# Editing a minibinder against a Lysobacter pentapeptide repeat protein

The target is the pentapeptide repeat-containing protein from Lysobacter sp. Root690.

Target sequence: MGQATWVDCLFDRVAMETNCGKSFVRCRFHRAKLSHSSLAGEFIACDFTGADLSHTRAAEVRFTDCRFDAANLVDASWLRTHFVNCSFTDAKIGNAAWAHARFVGVRPNDEQLASAMAPHAVFVDGLDEE

Starting binder: MVKQKIEVTIDKGGKVISFILESDEEVDPESEEAEDVVAELVKEAQKILQERGLLSDDTEVSIRVV

Predicted starting complex, target first:
Amino acid sequence: MGQATWVDCLFDRVAMETNCGKSFVRCRFHRAKLSHSSLAGEFIACDFTGADLSHTRAAEVRFTDCRFDAANLVDASWLRTHFVNCSFTDAKIGNAAWAHARFVGVRPNDEQLASAMAPHAVFVDGLDEE
Amino acid sequence: MVKQKIEVTIDKGGKVISFILESDEEVDPESEEAEDVVAELVKEAQKILQERGLLSDDTEVSIRVV
């Protein structure tokens, strides 16, 4: 379990768990192999394009300005996760458990959300993001 | 065919150090195999940092391909 801040790290195709850090800033996770891991901490301006995040677990994790384009989030269990200005273009989110998730700014489209389990999700337009 | 290298830079409380990890394999640097070789170097770097106690809350780490 790490407490470090990872800045400008290249994690493309890396098989890893993110509990090695408290915070990830401007890290790239293109096609990273994160399946079945636990996510912790905060992700700012990170790029998860094509990453395998299936079957991941998280509680109260924050993603700000992150890209999940074409990422696999199937069966992810991310309770009370905050997404601020994140992109989900072509992301697969089937059966994702996003109870009480908060989306500020950009959000998954309606078809994506219909495929997920997001009871009590809150959607905010980006003004006064708190 | 060339060996892949990553540079790991650690800023711990304002002190900055760097080290290079180099692969044993030589690969075509434009191949998908090269990406996998780099990914393994990154995993080794993470292990080294953890074993050396360099993942504390006063530490910033960056990793780039060189």
């Amino acid at each position: 379990m790490g407490q470090a801040t990872w800045v400008d790290c290249l994690f493309d195709r890396v098989a890893m768990e993110t509990n090695c850090g408290k915070s990830f800033v401007r890290c790239r996770f293109h096609r990273a192999k994160l399946s079945h891991s636990s996510l912790a901490g905060e992700f700012i301006a990170c790029d998860f394009t094509g990453a395998d995040l299936s079957h991941t677990r998280a509680a109260e994790v924050r993603f700000t300005d992150c890209r999940f384009d074409a990422a696999n989030l199937v069966d992810a269990s991310w309770l009370r996760t905050h997404f601020v200005n994140c992109s989900f273009t072509d992301a697969k989110i089937g059966n994702a458990a996003w109870a009480h998730a908060r989306f500020v700014g950009v959000r998954p489209n309606d078809e994506q959300l219909a495929s997920a389990m997001a009871p009590h999700a809150v959607f905010v337009d980006g003004l006064d993001e708190e | 065919m060339v060996k892949q290298k990553i540079e790991v830079t650690i800023d711990k409380g304002g002190k900055v150090i760097s080290f290079i990890l180099e692969s044993d394999e030589e690969v075509d640097p434009e191949s998908e195999e090269a990406e996998d070789v780099v990914a393994e170097l990154v995993k080794e770097a993470q292990k080294i940092l953890q074993e050396r106690g360099l993942l504390s809350d006063d530490t910033e780490v960056s990793i780039r391909v060189v």

All structures and binding outcomes here are computed predictions, not measurements.

## E35S/A39V/S56A

On the binder's helix, E35 forms salt bridges with target R13 and R31, and A39 rests against target R13 and V14. The binder's loop residue S56 grazes target Q3 and A4.

E35S/A39V/S56A is predicted to be strongly affinity-reducing, so the starting binder remains the running best. No reliable bound structure emerges. Lost charge pairing or crowding at position 39 could contribute.

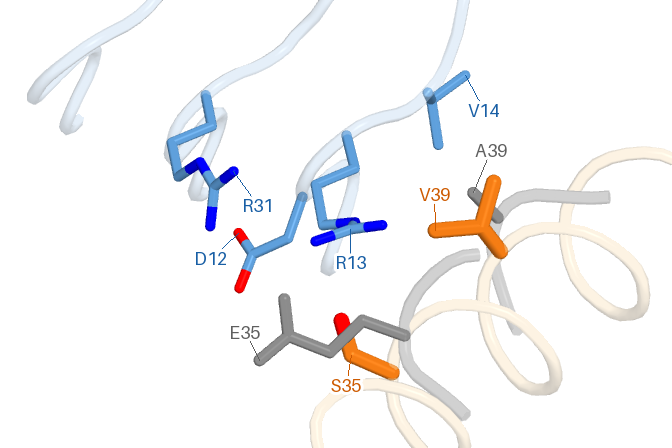
A39V and E35S beside target D12, R13, V14 and R31, with old side chains gray, new ones orange and target residues blue. Only one of the repeated predictions is pictured each time, with dashes for its possible hydrogen bonds; the description keeps to bonds found in a majority of the models.

## V61L/I63F

Binder strand residues V61 and I63 both touch target W6, and their backbones hydrogen-bond to target T5 and V7, and to L10, respectively.

Against the target, the V61L/I63F form is predicted to perform far worse than the running best. Its placement is uncertain. Backbone pairing needs a close approach, which these larger side chains may obstruct.

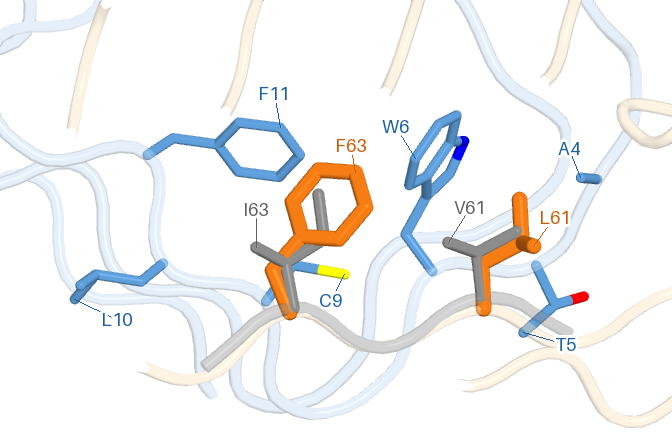
I63F and V61L with target A4, T5, W6, C9, L10 and F11.

## E35A/V61R

This design removes the binder carboxylate facing target R13 and R31 and replaces the valine against target W6 with arginine.

Introduced into this binder, E35A/V61R is a large setback for predicted binding. With no dependable complex to inspect, one plausible cause is the cost of burying arginine's charge beside tryptophan.

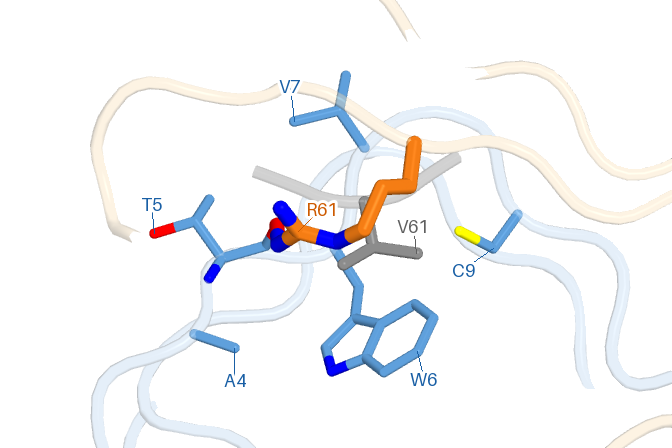
V61R near target T5, W6 and V7.

## T59V/E60T

In the binder's strand, T59 pairs its backbone with target T5, while E60 leans on that same residue.

With T59V/E60T on the binder, modelled affinity increases relative to the running best, and both replacements carry forward. V59 keeps the backbone bond and adds packing against target A4, while T60 meets target V7. Both target side chains are nonpolar, so a less polar strand probably suits them, though neither replacement is tested alone.

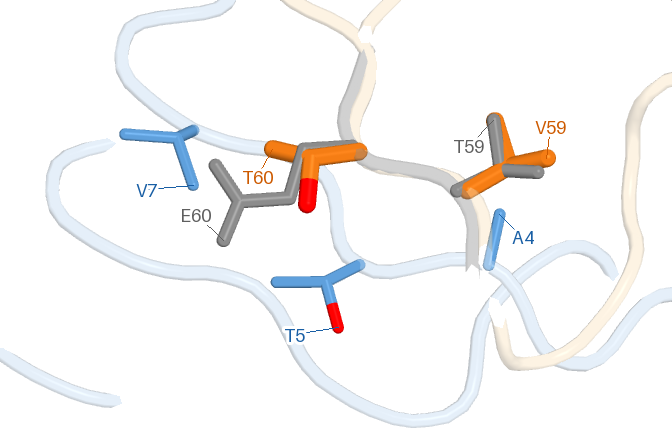
T59V and E60T opposite target A4, T5 and V7.

## V38L/L55V/V61F

Binder V38 brushes target L10 from the helix, and V61 touches target W6. In the binder's loop, L55 lies against target A4 and W6 and bonds to the backbone of Q3.

Once V38L/L55V/V61F is in the sequence, affinity is expected to be much lower. L38 makes no lasting contact, V55 trades leucine's partners for target G2, and F61 reaches target A4 as binder V59 loses it. The ring may be a poor substitute for the original packing.

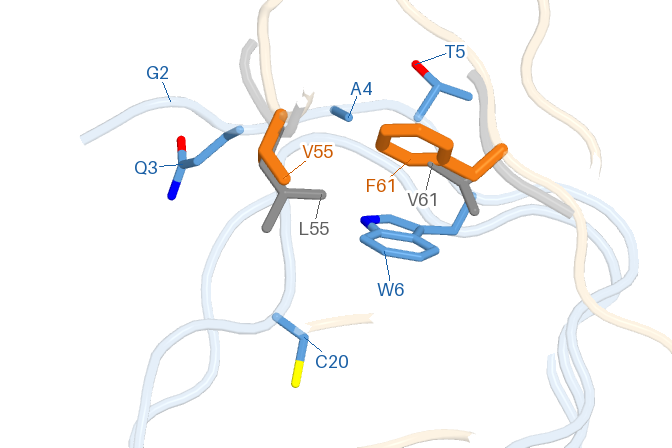
V61F and L55V around target G2, Q3, A4 and W6.

## A39M/S62Y

Binder A39 sits against target R13 and V14, while S62, on the binder's strand, skims target V7, D8 and C9.

The prediction classes A39M/S62Y as strongly affinity-reducing. It yields no trustworthy binding arrangement. Methionine may hold the helix away from the target, although tyrosine could share the blame.

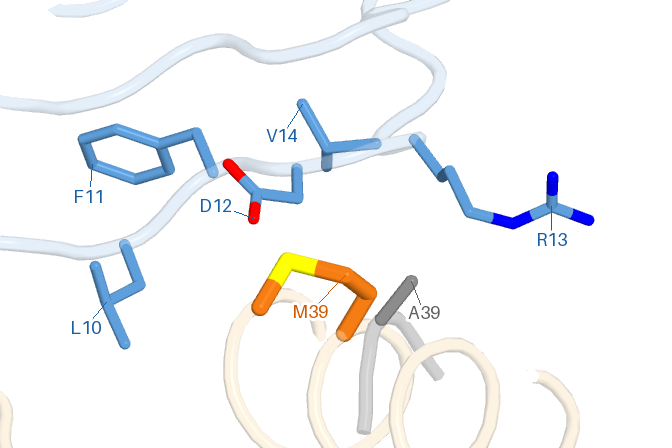
A39M beside target residues L10 through V14.

## A39F/D57K

An aromatic ring replaces the binder methyl group facing target R13 and V14. Binder loop residue D57, in light contact with target Q3 and K22, reverses charge.

The A39F/D57K form performs far worse than the running best in the prediction. Its docking is unresolved, but crowding at the helix and repulsion from target K22 are both plausible.

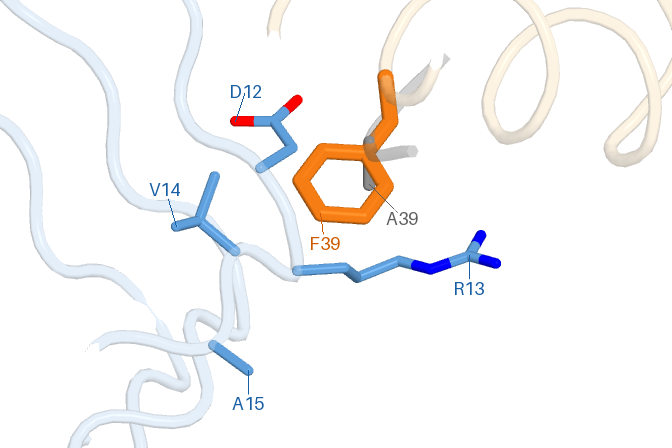
A39F with target D12, R13, V14 and A15.

## S56L/V61R

Binder S56 lies at the fringe of target Q3 and A4, whereas V61 sits directly against target W6.

In this binder, S56L/V61R is a major setback for computed binding. No convincing complex forms in the model. Arginine at 61 has now fared badly with different companions, suggesting that this site needs a nonpolar side chain.

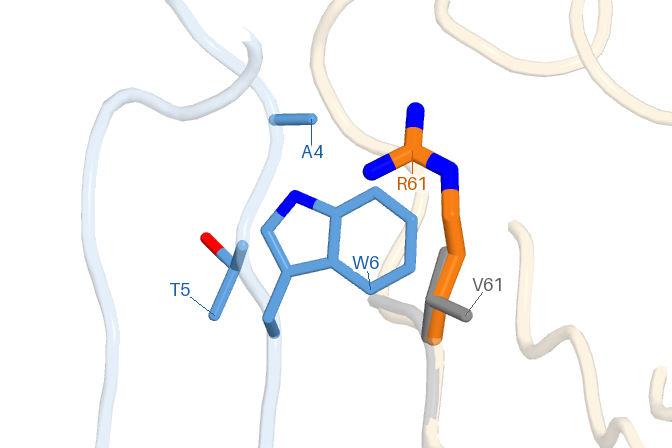
V61R beside target A4, T5 and W6.

## A39V/Q46Y

Both replacements fall on the binder's helix, where A39 meets target R13 and V14, and Q46 meets target W6.

Variant A39V/Q46Y has decreased predicted affinity relative to the running best. The new side chains keep the same partners, so the contacts do not explain the decline.

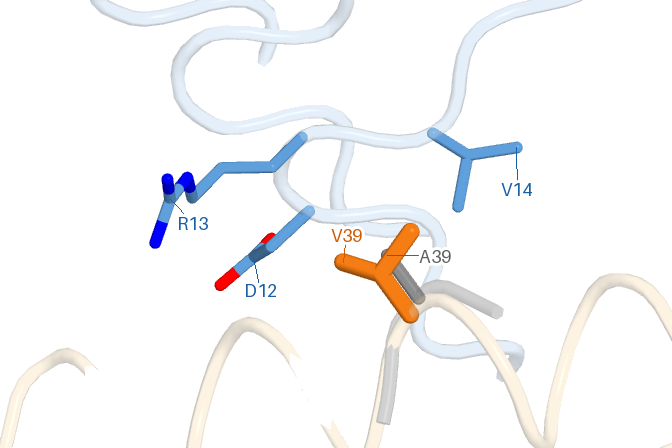
A39V facing target D12, R13 and V14.

## A39I/Q46K

The same binder positions change again, putting isoleucine opposite target R13 and V14, and lysine where glutamine touches target W6.

With A39I/Q46K in the sequence, expected affinity is far lower. The binder cannot be placed reliably. Extra bulk at 39 is again a suspect, as is a charge beside the target's tryptophan.

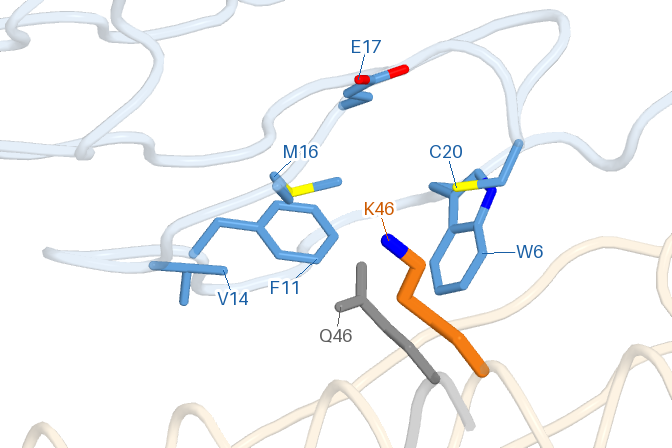
Q46K near target W6, F11, V14 and M16.

## L49M/D57E/S62E

Binder L49 touches target W6 from the helix. Binder D57 only grazes target Q3 and K22, as S62 does target V7, D8 and C9.

L49M/D57E/S62E is computed to be affinity-reducing. M49 retains target W6 and E57 settles against target Q3, but binder L55 loses its backbone bond to Q3. E62 presses close to the negatively charged target D8, so repulsion may outweigh the added packing.

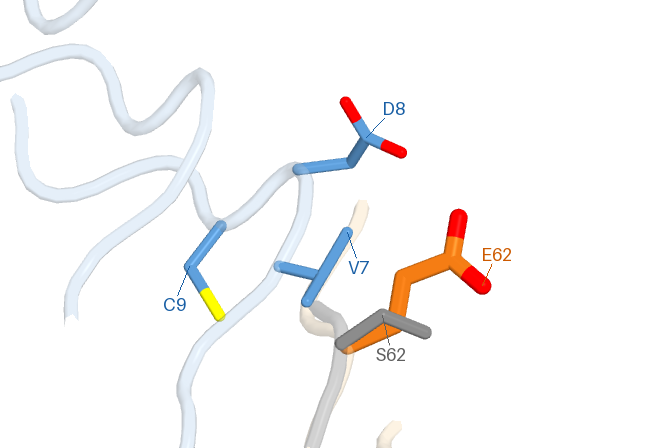
S62E alongside target V7, D8 and C9.

## V42R/Q46F/I63Y

On the binder's helix, V42 contacts target F11 and V14, and Q46 contacts target W6. Binder I63 covers target W6 and C9.

Against the target, the V42R/Q46F/I63Y form is modelled to perform much worse than the running best. No clear binding mode remains. Larger side chains, one of them charged, probably overfill this hydrophobic patch.

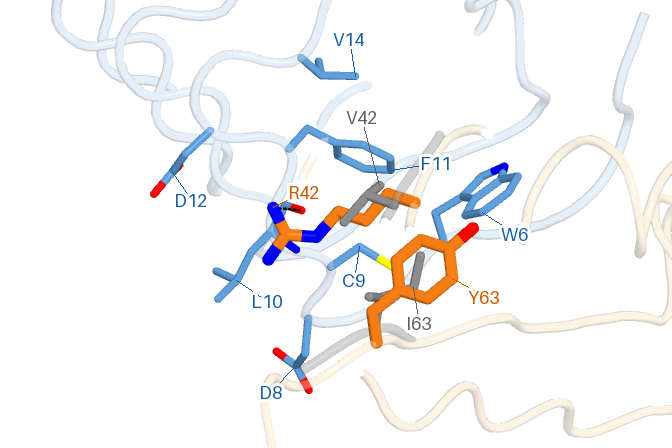
I63Y and V42R with target W6, C9, F11 and V14.

## E32M/D36A

This design removes acids from the binder's helix: E32 brushes target R13, and D36 forms a salt bridge with it.

Introduced together, E32M/D36A is a setback for predicted binding. M32 gains a backbone-mediated hydrogen bond with target R13, but A36 scarcely reaches that arginine. The new bond seems insufficient to repay the lost charge attraction.

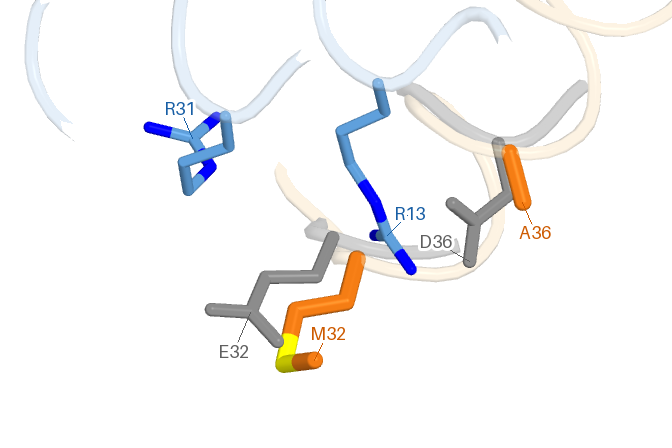
E32M and D36A near target R13 and R31.

## E35A/S56R/V61I

Binder E35 pairs with target R13 and R31, S56 skims target Q3 and A4, and V61 rests on target W6.

For variant E35A/S56R/V61I, modelled affinity roughly matches the running best, which stays in place. A35 loses the salt bridges, R56 remains peripheral, and I61 keeps valine's contacts. Binder L55 gains target G2, but L55 and V59 leave target A4, and binder Q46 leaves W6. These changes may be individually mild or may offset one another.

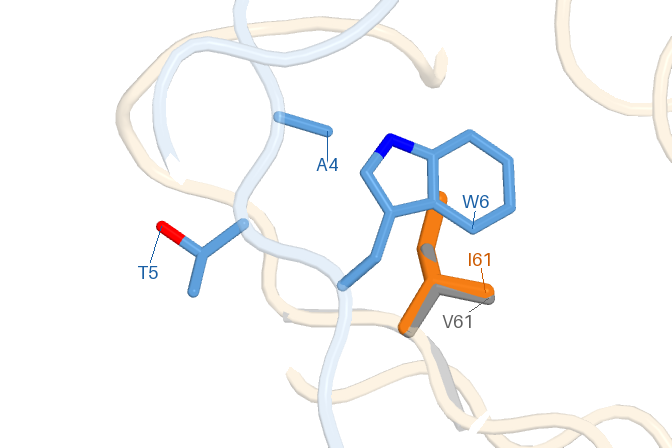
V61I next to target A4, T5 and W6.

## E32Q/L55W/I63V

Binder E32 lightly touches target R13. L55 nestles against target A4 and W6, and I63 against target W6 and C9.

Once E32Q/L55W/I63V is in place, affinity is predicted to fall sharply. The bound geometry is unclear. Tryptophan may be too large for the loop's site, while valine may underfill the strand's.

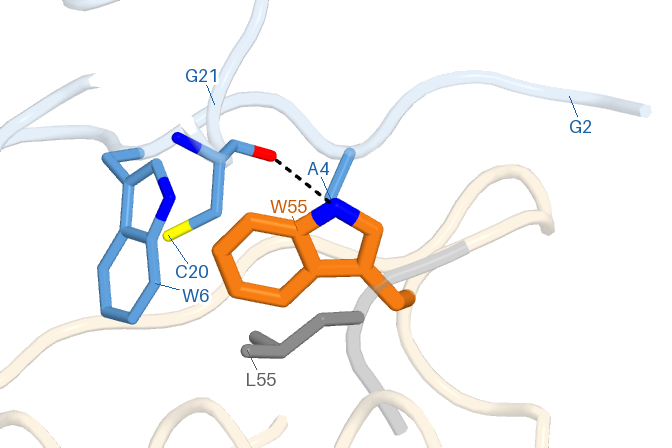
L55W among target G2, A4, W6, C20 and G21.

## Q46I/D57N/V61I

Binder Q46 and V61 approach target W6 from helix and strand, while D57 lies loosely by target Q3 and K22.

The prediction classes Q46I/D57N/V61I as affinity-enhancing, and all three replacements join the running best. Both isoleucines contact target W6, I61 preserves the backbone pairing, and N57 just brushes target Q3. The partners hardly change, so a snugger hydrophobic fit around W6 is a reasonable inference, though no single replacement can claim the gain.

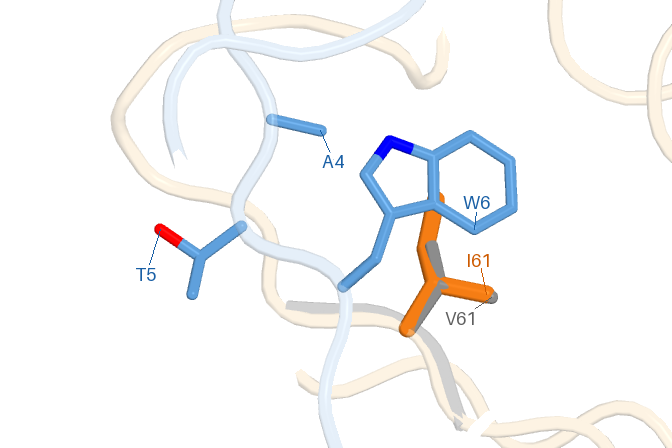
V61I with target A4, T5 and W6.

## E25K/L54Y/V65Q

In the binder's loops, E25 has no persistent target contact and L54 grazes target A4. Binder V65, on the strand, now only skims target L10.

The E25K/L54Y/V65Q form is expected to perform on a par with the running best, and is not kept. K25 and Y54 do not engage the target, and Q65 stays marginal, which may explain the tolerance. Binder L55 loses its hold on target A4 without an evident net cost.

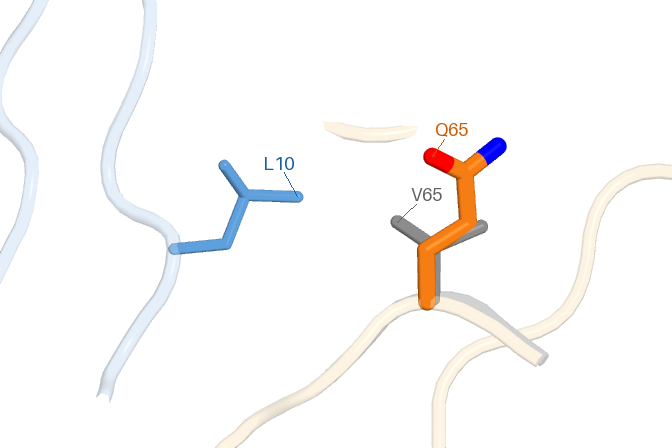
V65Q beside target L10.

## E22T/E35A/E51K

Binder E22, on another strand, and E51, on the helix, lack stable target contacts. E35 makes the familiar salt bridges with target R13 and R31.

Introduced into this binder, E22T/E35A/E51K is about neutral for predicted binding and does not carry forward. A35 still touches target R13, and binder E32 takes over the salt bridges with R13 and R31. The neighbouring acid apparently compensates.

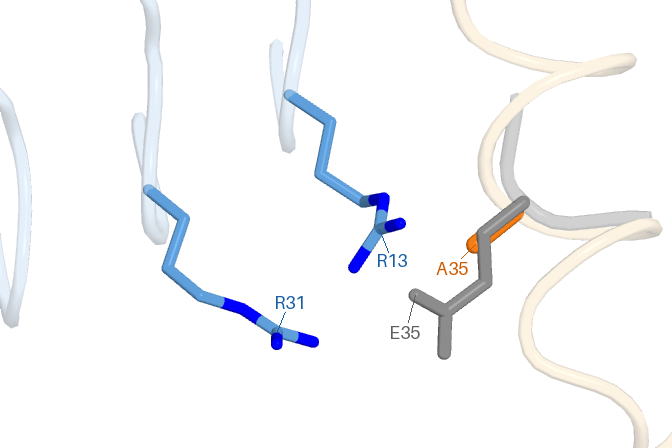
E35A opposite target R13 and R31.

## The overall best: Q46I/D57N/T59V/E60T/V61I

Final binder: MVKQKIEVTIDKGGKVISFILESDEEVDPESEEAEDVVAELVKEAIKILQERGLLSNDVTISIRVV

This design is predicted to bind far better than the starting binder, with a confidently modelled interface.

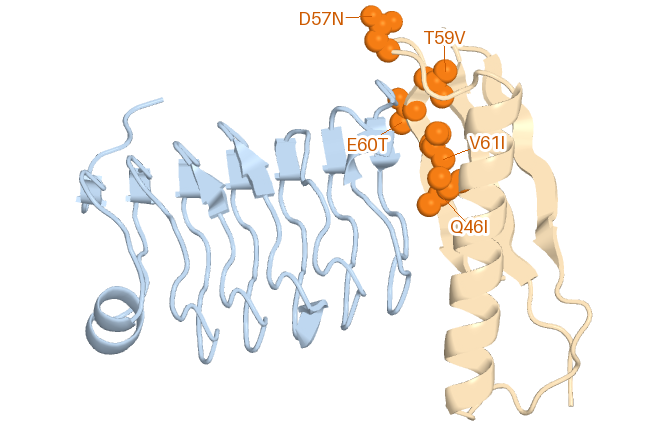
The final complex, with the target pale blue, the binder pale orange and side chains changed from the start as orange spheres.

## What this target wants

The predictions favor a binder strand whose positions 59, 61 and 63 pair with the backbone of target T5, V7 and L10. Binder V59 and T60 together suit the surface formed by target A4, T5 and V7.

They also favor medium-sized aliphatic side chains around target W6, supplied by binder I46, L49, L55, I61 and I63. Along the helix, binder V42 covers target F11 and V14, while small A39 fits against target R13 and V14. Binder acids at 35 and 36 complement the patch formed by target R13 and R31, although E35 appears dispensable in some settings.

The cautions come from combined replacements, so individual blame is uncertain. Every design that enlarges binder A39 or replaces L55 or I63 loses predicted affinity. The predictions also argue against positive charge at binder positions 42, 46 and 61, leucine or phenylalanine at 61, an acid at 62 beside target D8, and removing the acids at 32 and 36 together.